Scientist: The surface our minibinder covers is a mostly helical patch, with hydrophobic side chains bordered by acidic ones, on an acyl carrier protein from Nocardioides.

The target sequence is: MTSAPHDDVHADIAELLAQIIEVPVSEITPQARFVEDLAVDSLSLLELVIGIEERFGVVIPDSEVIGLVRVEDATTYVVRAAV

The starting binder is: MRREKLRRLKRLLRDPKRAERIIRLLRAMIEGYEESGFEEMLSSVFSPEIISWMKSWFARGGSIEEFRREFMRLLEEEAEEEEEQ

This is the structural model for those sequences.
């Protein structure tokens, strides 16, 4: 089975975040902004970053965490880290 | 801080590996506090007293182990005070 790694990674991140902020996964689109669209606060962001790092076996540099605006920003980082 | 959020944070901090990572992330957010607009994001979860304490502690550069113990103590004390009100 071959699918775009980006789509697979997005689906995993969306599932993690949906559980953290308790919304339907359908609300978590790649373009959704963490703060403005999803109301993610610092605790939810901490939980998400930990979940991503544990799920994918990566470390998101602090400078990248500070720059996360949209869900796709996290997806893009994880895909790049796999290369 | 809402009690549900405090409970979630305390549970994460009990795991030493997660606690270390969280503390480093909090440091990054605190260091970007005035420059990156994290003030409101942090203030929605943490009291001004806790934020001030974090700023002071990170400025000194103390150990992660000491931070975790003091942070946990402060969070629990604050939760007890809120329950009494």
């Amino acid at each position: 089975m071959t699918s775009a790694p980006h789509d697979d990674v997005h689906a995993d991140i969306a599932e993690l975040l949906a559980q953290i902020i308790e919304v339907p996964v359908s609300e978590i689109t790649p373009q959704a902004r963490f703060v403005e669209d999803l109301a993610v606060d610092s605790l939810s962001l901490l939980e998400l970053v930990i979940g991503i790092e544990e799920r994918f076996g990566v470390v998101i540099p602090d400078s990248e965490v500070i720059g996360l605006v949209r869900v796709e920003d996290a997806t893009t980082y994880v895909v790049r880290a796999a290369v | 801080m809402r009690r549900e959020k405090l409970r979630r944070l305390k549970r994460l901090l009990r795991d030493p590996k997660r606690a270390e990572r969280i503390i480093r992330l909090l440091r990054a957010m605190i260091e970007g506090y005035e420059e990156s607009g994290f003030e409101e994001m942090l203030s929605s979860v943490f009291s001004p007293e806790i934020i001030s304490w974090m700023k002071s502690w990170f400025a000194r550069g103390g150990s992660i182990e000491e931070f975790r113990r003091e942070f946990m103590r402060l969070l629990e004390e604050e939760a007890e005070e809120e329950e009494e009100q």

Each round applies swaps to the incumbent, the best binder so far. How does the starting design sit?

Colleague: The structures and binding effects I describe are all predictions, not measurements. Binder helix 1 lies by target Leu43 and Glu47, helix 2 crosses target Leu46 and Ile50, and helix 3 reaches target Asp41, Ser42 and Ile66.

Scientist: Take R21W with L26V, in helix 2. Arg21 packs against target Ile50 and Glu53, forms salt bridges with Glu53 and Asp62, and hydrogen-bonds to the Ile60 backbone. Leu26 touches target Leu46. What's the binding verdict?

Colleague: Unfavorable: much weaker predicted binding. No reliable bound arrangement emerges, so the new contacts are unknown. Tryptophan cannot form salt bridges and valine has less reach than leucine, so either could contribute.

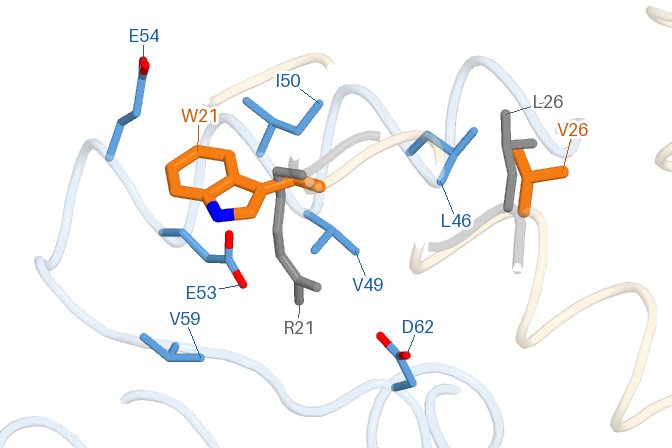
R21W and L26V near target Leu46, Ile50, Glu53 and Asp62, with old side chains gray, new ones orange and target residues blue. Dashes in these pictures mark polar contacts in a single prediction; the text goes by what most predictions agree on, which may be fewer bonds.

Scientist: In the same helix, Leu25 rests on target Leu46, Val49 and Val65, and Ala28 on target Asp62. Do L25M and A28K lose or gain affinity?

Colleague: They lose a great deal of predicted affinity. Both keep their partners, and Lys28 makes no salt bridge with target Asp62. Binder Met29 shifts from target Leu45 to Ser42, so crowding is possible, but the contacts explain little.

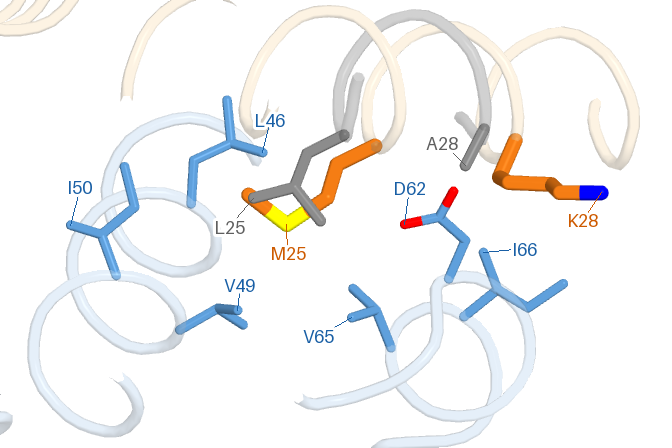
L25M and A28K near target Leu46, Val49, Asp62 and Val65.

Scientist: L25V shortens that leucine, while V45Q replaces a helix 3 valine lying on target Asp41 and Leu43. Should I worry about binding?

Colleague: Yes, it is predicted to worsen sharply. Val25 misses target Val49, Gln45 misses target Leu43, and binder Met41 loses its backbone hydrogen bond to target Ser42. A longer, polar side chain may fit poorly at 45, though the swaps can't be separated.

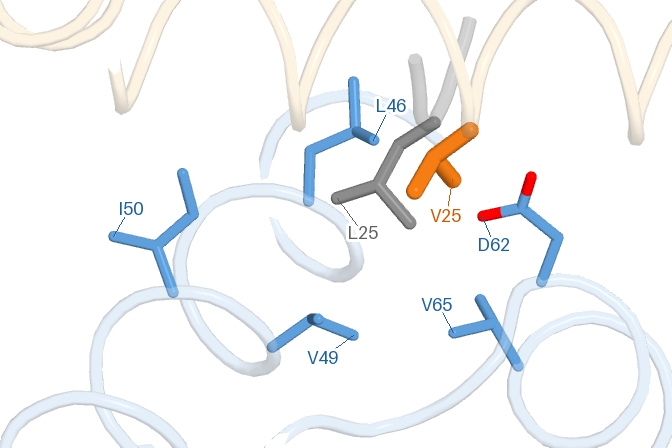
L25V near target Leu46, Val49 and Val65.

Scientist: Arg8, in helix 1, packs on target Leu43 and pairs with Glu47. Binder Ser44 only grazes target Asp41. What's the verdict on R8M with S44D?

Colleague: Unfavorable, with far weaker binding expected. Met8 keeps target Leu43 but loses the salt bridge, and Asp44 has no lasting contact. Removing a positive charge and adding a negative one probably suits this acidic surface badly.

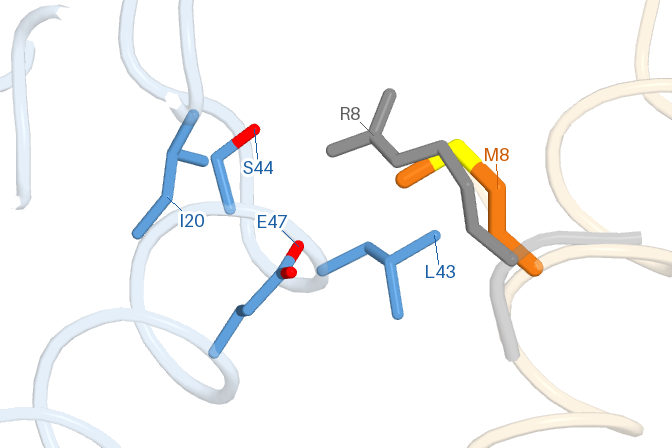
R8M near target Leu43, Ser44 and Glu47.

Scientist: Arg24, in helix 2, brushes target Asp62, and the binder's loop residue Phe46 brushes target Ser42. Is affinity lost or gained with R24V and F46M?

Colleague: Lost, by a large predicted margin. Val24 still brushes target Asp62, while Met46 makes no stable contact. Binder Arg21 loses its bridge to target Asp62, and binder Met29 leaves target Leu45. The replaced residues may support their neighbors' positions.

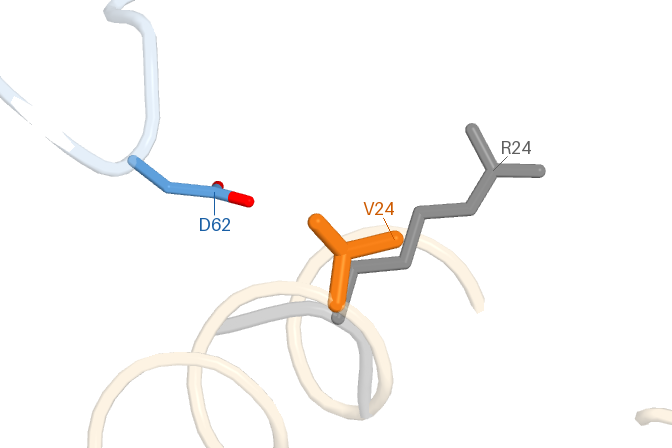
R24V beside target Asp62.

Scientist: In helix 1, Lys5 forms a salt bridge with target Asp41, and both it and Leu9 touch target Leu43. Should K5R with L9D concern me?

Colleague: Yes, computed binding worsens greatly. Arg5 has no persistent contact, and Asp9 hardly reaches target Leu43. Binder Arg8 switches from target Glu47 to Asp41, and binder Arg11 takes over Glu47. Placing a carboxylate beside a leucine plausibly unsettles this helix.

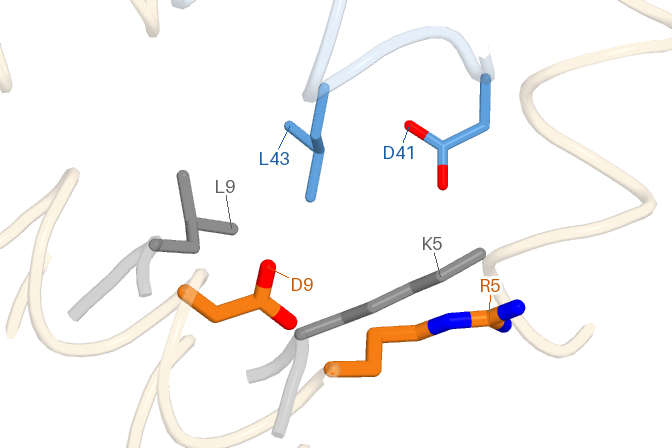
K5R and L9D near target Asp41 and Leu43.

Scientist: Neither Arg14 in helix 1 nor Gly32 in helix 2 steadily touches the target. What's the verdict on R14E with G32A?

Colleague: Favorable: stronger predicted binding, making this the incumbent. Glu14 stays out of contact, while Ala32 packs against target Ile66. The added methyl group probably covers hydrophobic surface, and alanine favors a helix more than glycine does, but R14E may contribute too.

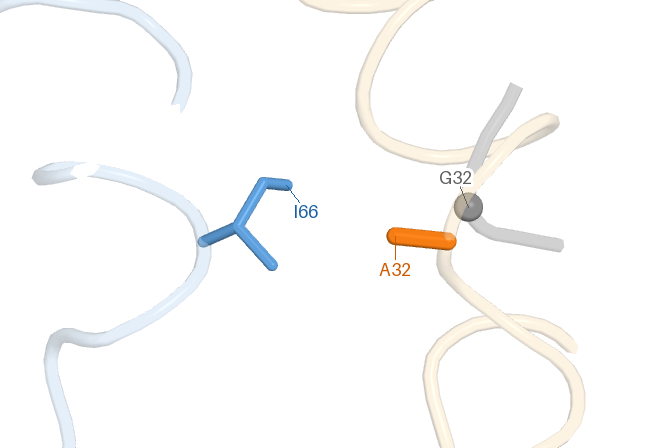
G32A beside target Ile66.

Scientist: Phe38, in helix 3, also touches target Ile66, while Ser56, in helix 4, has no regular partner. Do F38I and S56R lose or gain affinity?

Colleague: They gain predicted affinity and join R14E and G32A in the incumbent. Ile38 keeps target Ile66, and Arg56 makes no stable contact. Binder Met29 now reaches target Ile66 and binder Met41 reaches target Val35, though binder Leu42 leaves target Ser42. The smaller isoleucine may let its neighbors settle closer, and the arginine could help through overall charge.

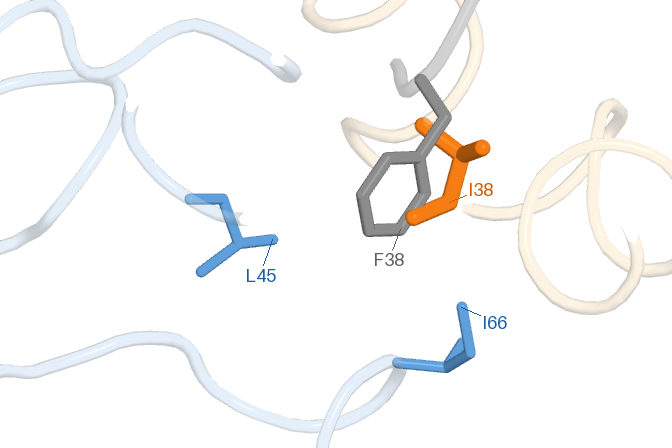
F38I near target Leu45 and Ile66.

Scientist: L6H and I23T replace residues in helices 1 and 2 that have no sustained target contact. Is binding at risk?

Colleague: Yes, it is predicted to worsen. The new residues make no sustained contact either, yet binder Arg21 leaves target Ile50, binder Ile22 leaves target Leu46, and binder Arg8 loses the incumbent's hydrogen bond to target Ser44. The original hydrophobic residues may help hold the binder's helices together.

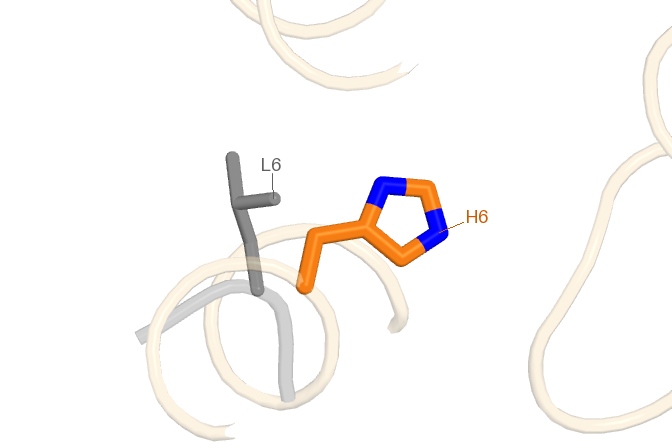
L6H, with no target residue close enough to be drawn.

Scientist: Lys10, in helix 1, has no steady target partner, and binder Ser44 skims target Asp41. What's the verdict on K10L with S44G?

Colleague: Unfavorable: weaker modelled binding. Leu10 finds no partner, and Gly44 still skims target Asp41. Binder Arg8, Arg21 and Ile22 lose the same contacts as in the previous round. Glycine may loosen helix 3, or the lost charge may matter, but the cause is unclear.

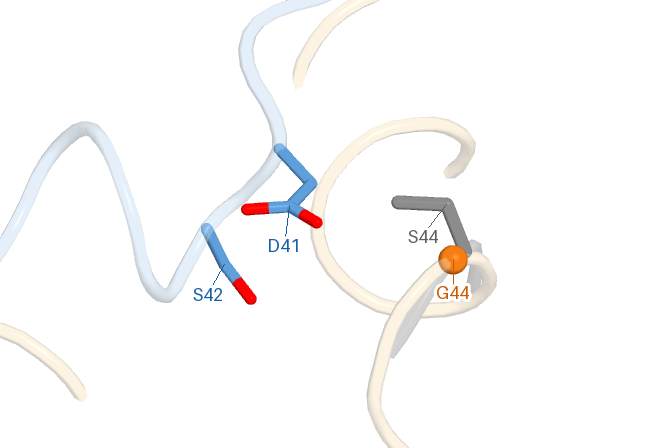
S44G near target Asp41 and Ser42.

Scientist: Gly37, in a binder loop, and Glu40, in helix 3, lack lasting target contacts. Do G37D and E40R lose or gain affinity?

Colleague: Neither, as predicted, so the incumbent stays. Both new residues touch target Val35, but Asp37 also sits near the like-charged target Glu36. Repulsion may offset the added packing, or these peripheral contacts may count for little.

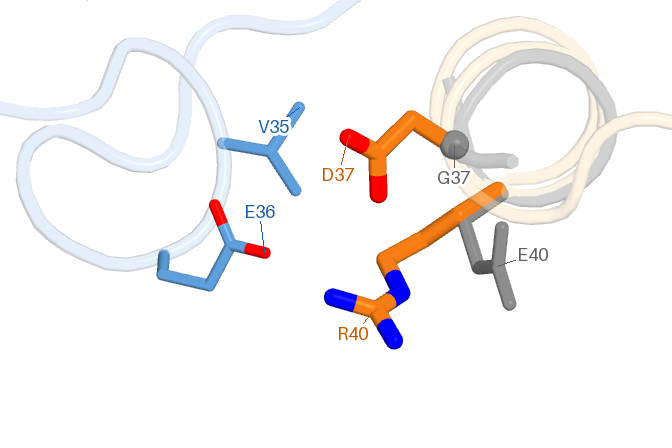
G37D and E40R near target Val35 and Glu36.

Scientist: Leu12, in helix 1, touches target Glu47. Met41, in helix 3, packs on target Val35, Asp41, Ser42 and Leu45, and its backbone hydrogen-bonds to Ser42. Should I worry about L12F with M41D?

Colleague: Yes, binding is expected to worsen severely. Phe12 adds target Ile50. The binder's new aspartate hydrogen-bonds to target Ser42 but loses Val35 and Leu45, and lies against the target's own Asp41. Exchanging hydrophobic packing for a charge beside another acid is the likelier cost.

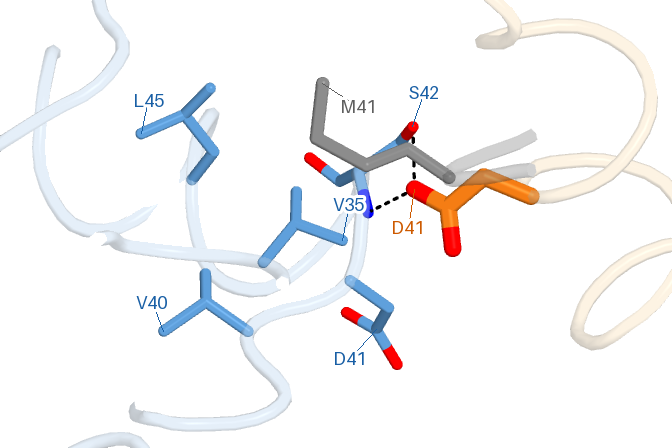
M41D near target Val35, Asp41, Ser42 and Leu45.

Scientist: Arg8 engages target Leu43, Ser44 and Glu47, and Leu25 covers target Leu46, Val49 and Val65. What's the verdict on R8Y with L25G?

Colleague: Indifferent: no real predicted change, and the incumbent stands. Tyr8 packs on target Leu43 and Glu47 and hydrogen-bonds to Glu47, so it may stand in for arginine. Gly25 only grazes target Leu46, and the contacts don't explain why that is tolerated. Either tyrosine compensates, or Leu25 matters less than its packing suggests.

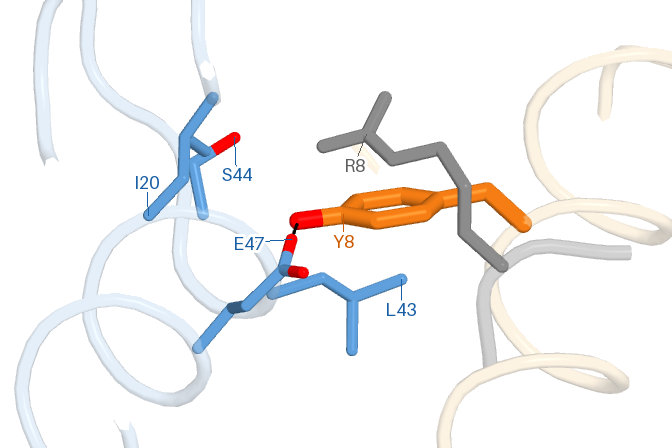
R8Y near target Leu43, Ser44 and Glu47.

Scientist: Ile38 rests on target Ile66, and binder Phe46 lightly touches target Ser42. Is affinity lost or gained with I38F and F46S?

Colleague: Much is lost in the prediction. Neither new residue holds a target contact, and binder Lys5 and Arg8 both leave target Leu43. This fits a preference for isoleucine at 38, but both rounds replacing Phe46 fare badly, so that ring may brace the binder.

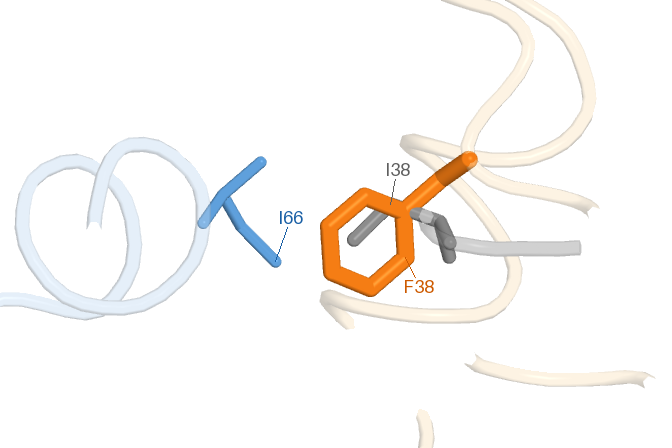
I38F beside target Ile66.

Scientist: R8M and R21M replace the arginine facing target Leu43, Ser44 and Glu47 and the one facing target Ile50, Glu53, Ile60 and Asp62. Should I be concerned?

Colleague: Yes, predicted binding falls steeply. Met8 packs on target Leu43 and Glu47, and Met21 on target Ile50, but their predecessors' salt bridges and hydrogen bonds vanish. Methionine mimics arginine's hydrocarbon stem, so the polar tips are probably what is missed.

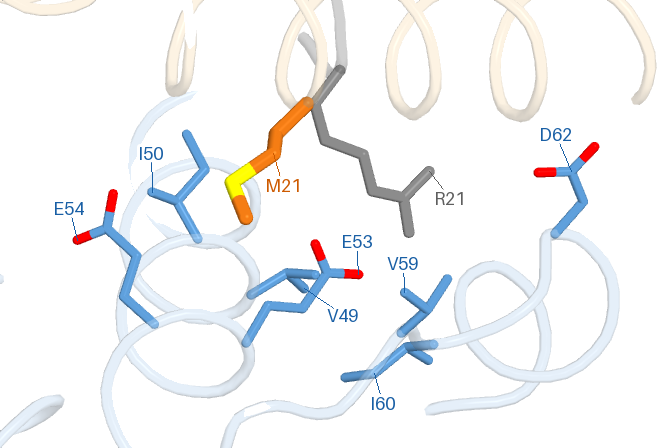
R21M near target Ile50, Glu53, Ile60 and Asp62.

Scientist: Arg21 bridges target Glu53 and Asp62, while Ala28 now touches target Asp62 and Ile66. What's the verdict on R21E with A28L?

Colleague: Unfavorable: far weaker computed binding. Glu21 sits near target Glu53, where repulsion is likely, and Leu28 trades target Ile66 for Val65. Binder Arg24 takes over the bonds to target Glu53 and the Ile60 backbone, apparently without making up the loss.

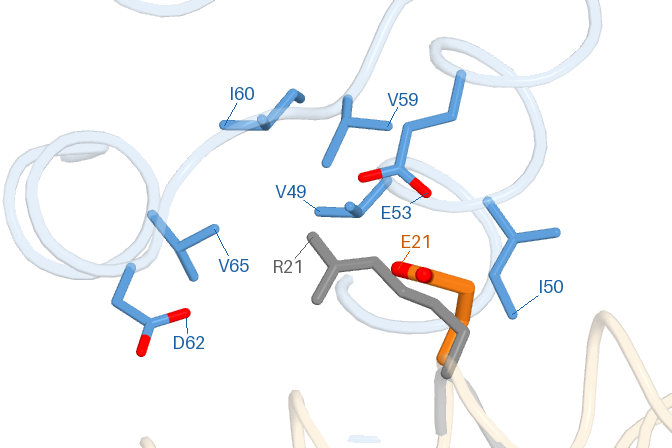
R21E near target Glu53, Ile60 and Asp62.

Scientist: Consider R21M, at that same bridging arginine, with V45T, at the valine on target Asp41 and Leu43. Do they lose or gain affinity?

Colleague: They lose heavily in predicted affinity. Met21 packs on target Ile50 and Glu53 without polar bonds. Thr45 hydrogen-bonds to target Asp41 and Ser42 but leaves Leu43, and binder Ile22 and Leu26 both lose target Leu46. The new hydrogen bonds seem a poor exchange for the salt bridges and packing.

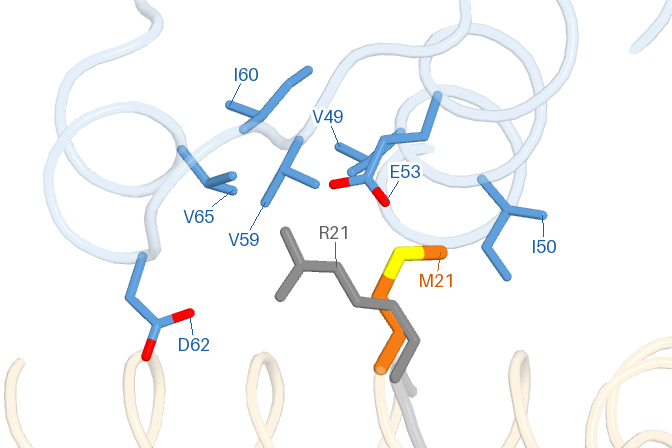
R21M near target Val49, Ile50, Glu53 and Asp62.

Scientist: Ile22, in helix 2, lies on target Leu46 and Ile50, and Met41 spans target Val35, Asp41, Ser42 and Leu45. Is I22L with M41H cause for worry?

Colleague: Yes, modelled binding is much worse. Leu22 loses target Ile50. His41 hydrogen-bonds to target Ser42 and the Val40 backbone but gives up Val35 and Leu45. As with aspartate, polar bonds may not repay the lost hydrophobic contact, though I22L could share the cost.

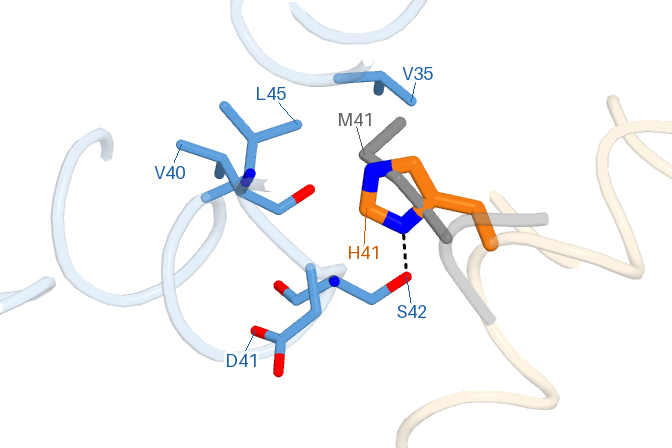
M41H near target Val35, Val40, Ser42 and Leu45.

Scientist: Lys5 and Val45 both meet target Asp41 and Leu43, the lysine through a salt bridge to Asp41. What's the verdict on K5E with V45P?

Colleague: Unfavorable: weaker predicted binding. Both keep target Leu43, but Glu5 brings a like charge near target Asp41, and Pro45 loses that residue. A backbone hydrogen bond to target Ser42 passes from binder Met41 to binder Ser44. Repulsion and a proline-distorted helix are both plausible causes.

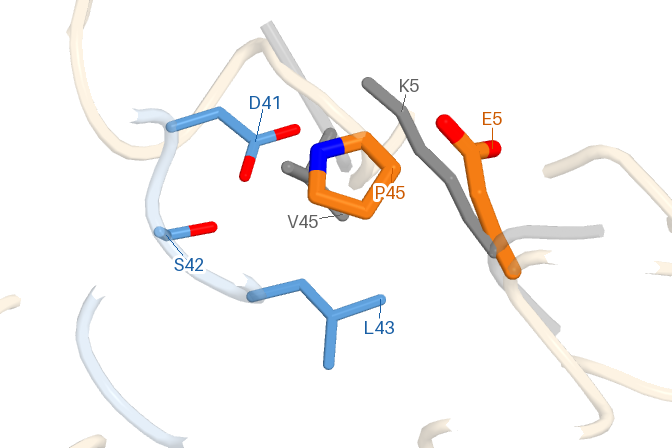
V45P and K5E near target Asp41, Ser42 and Leu43.

Scientist: Which design comes out best overall?

Colleague: The one carrying R14E, G32A, F38I and S56R. It is predicted to bind better than the start, with a confidently modelled interface.

Its sequence is: MRREKLRRLKRLLEDPKRAERIIRLLRAMIEAYEESGIEEMLSSVFSPEIISWMKRWFARGGSIEEFRREFMRLLEEEAEEEEEQ

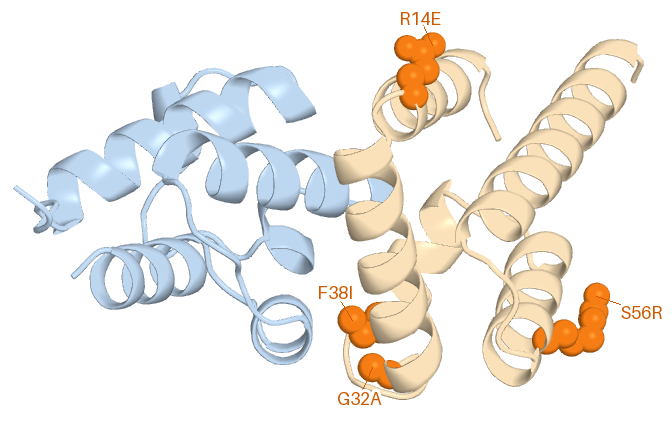
The whole final complex, with the target pale blue, the binder pale orange and side chains that differ from the start as orange spheres.

Scientist: So what does this target want from a binder?

Colleague: The swaps come in pairs, so individual preferences are inferred. The predictions favor hydrophobic packing flanked by partners for the target's acids. Binder position 21 does best as arginine, reaching target Glu53, Asp62 and the Ile60 backbone. Position 5 suits lysine, facing target Asp41. Position 8 seems to need a side chain that bonds to target Glu47, with arginine or possibly tyrosine serving.

In between, the favored design keeps Leu9 and Val45 on target Leu43, Ile22, Leu26 and Met29 on target Leu46, and Met41 on target Val35 and Leu45. Small Ala28 and Ala32, with Ile38, cover target Ile66. Leu25 packs well, but its importance is uncertain.

The predictions argue against acids facing the target's acids, polar side chains at 9, 41 or 45, and larger ones at 28. They also favor keeping Leu6, Ile23 and Phe46, which may support the binder's shape despite little or no target contact.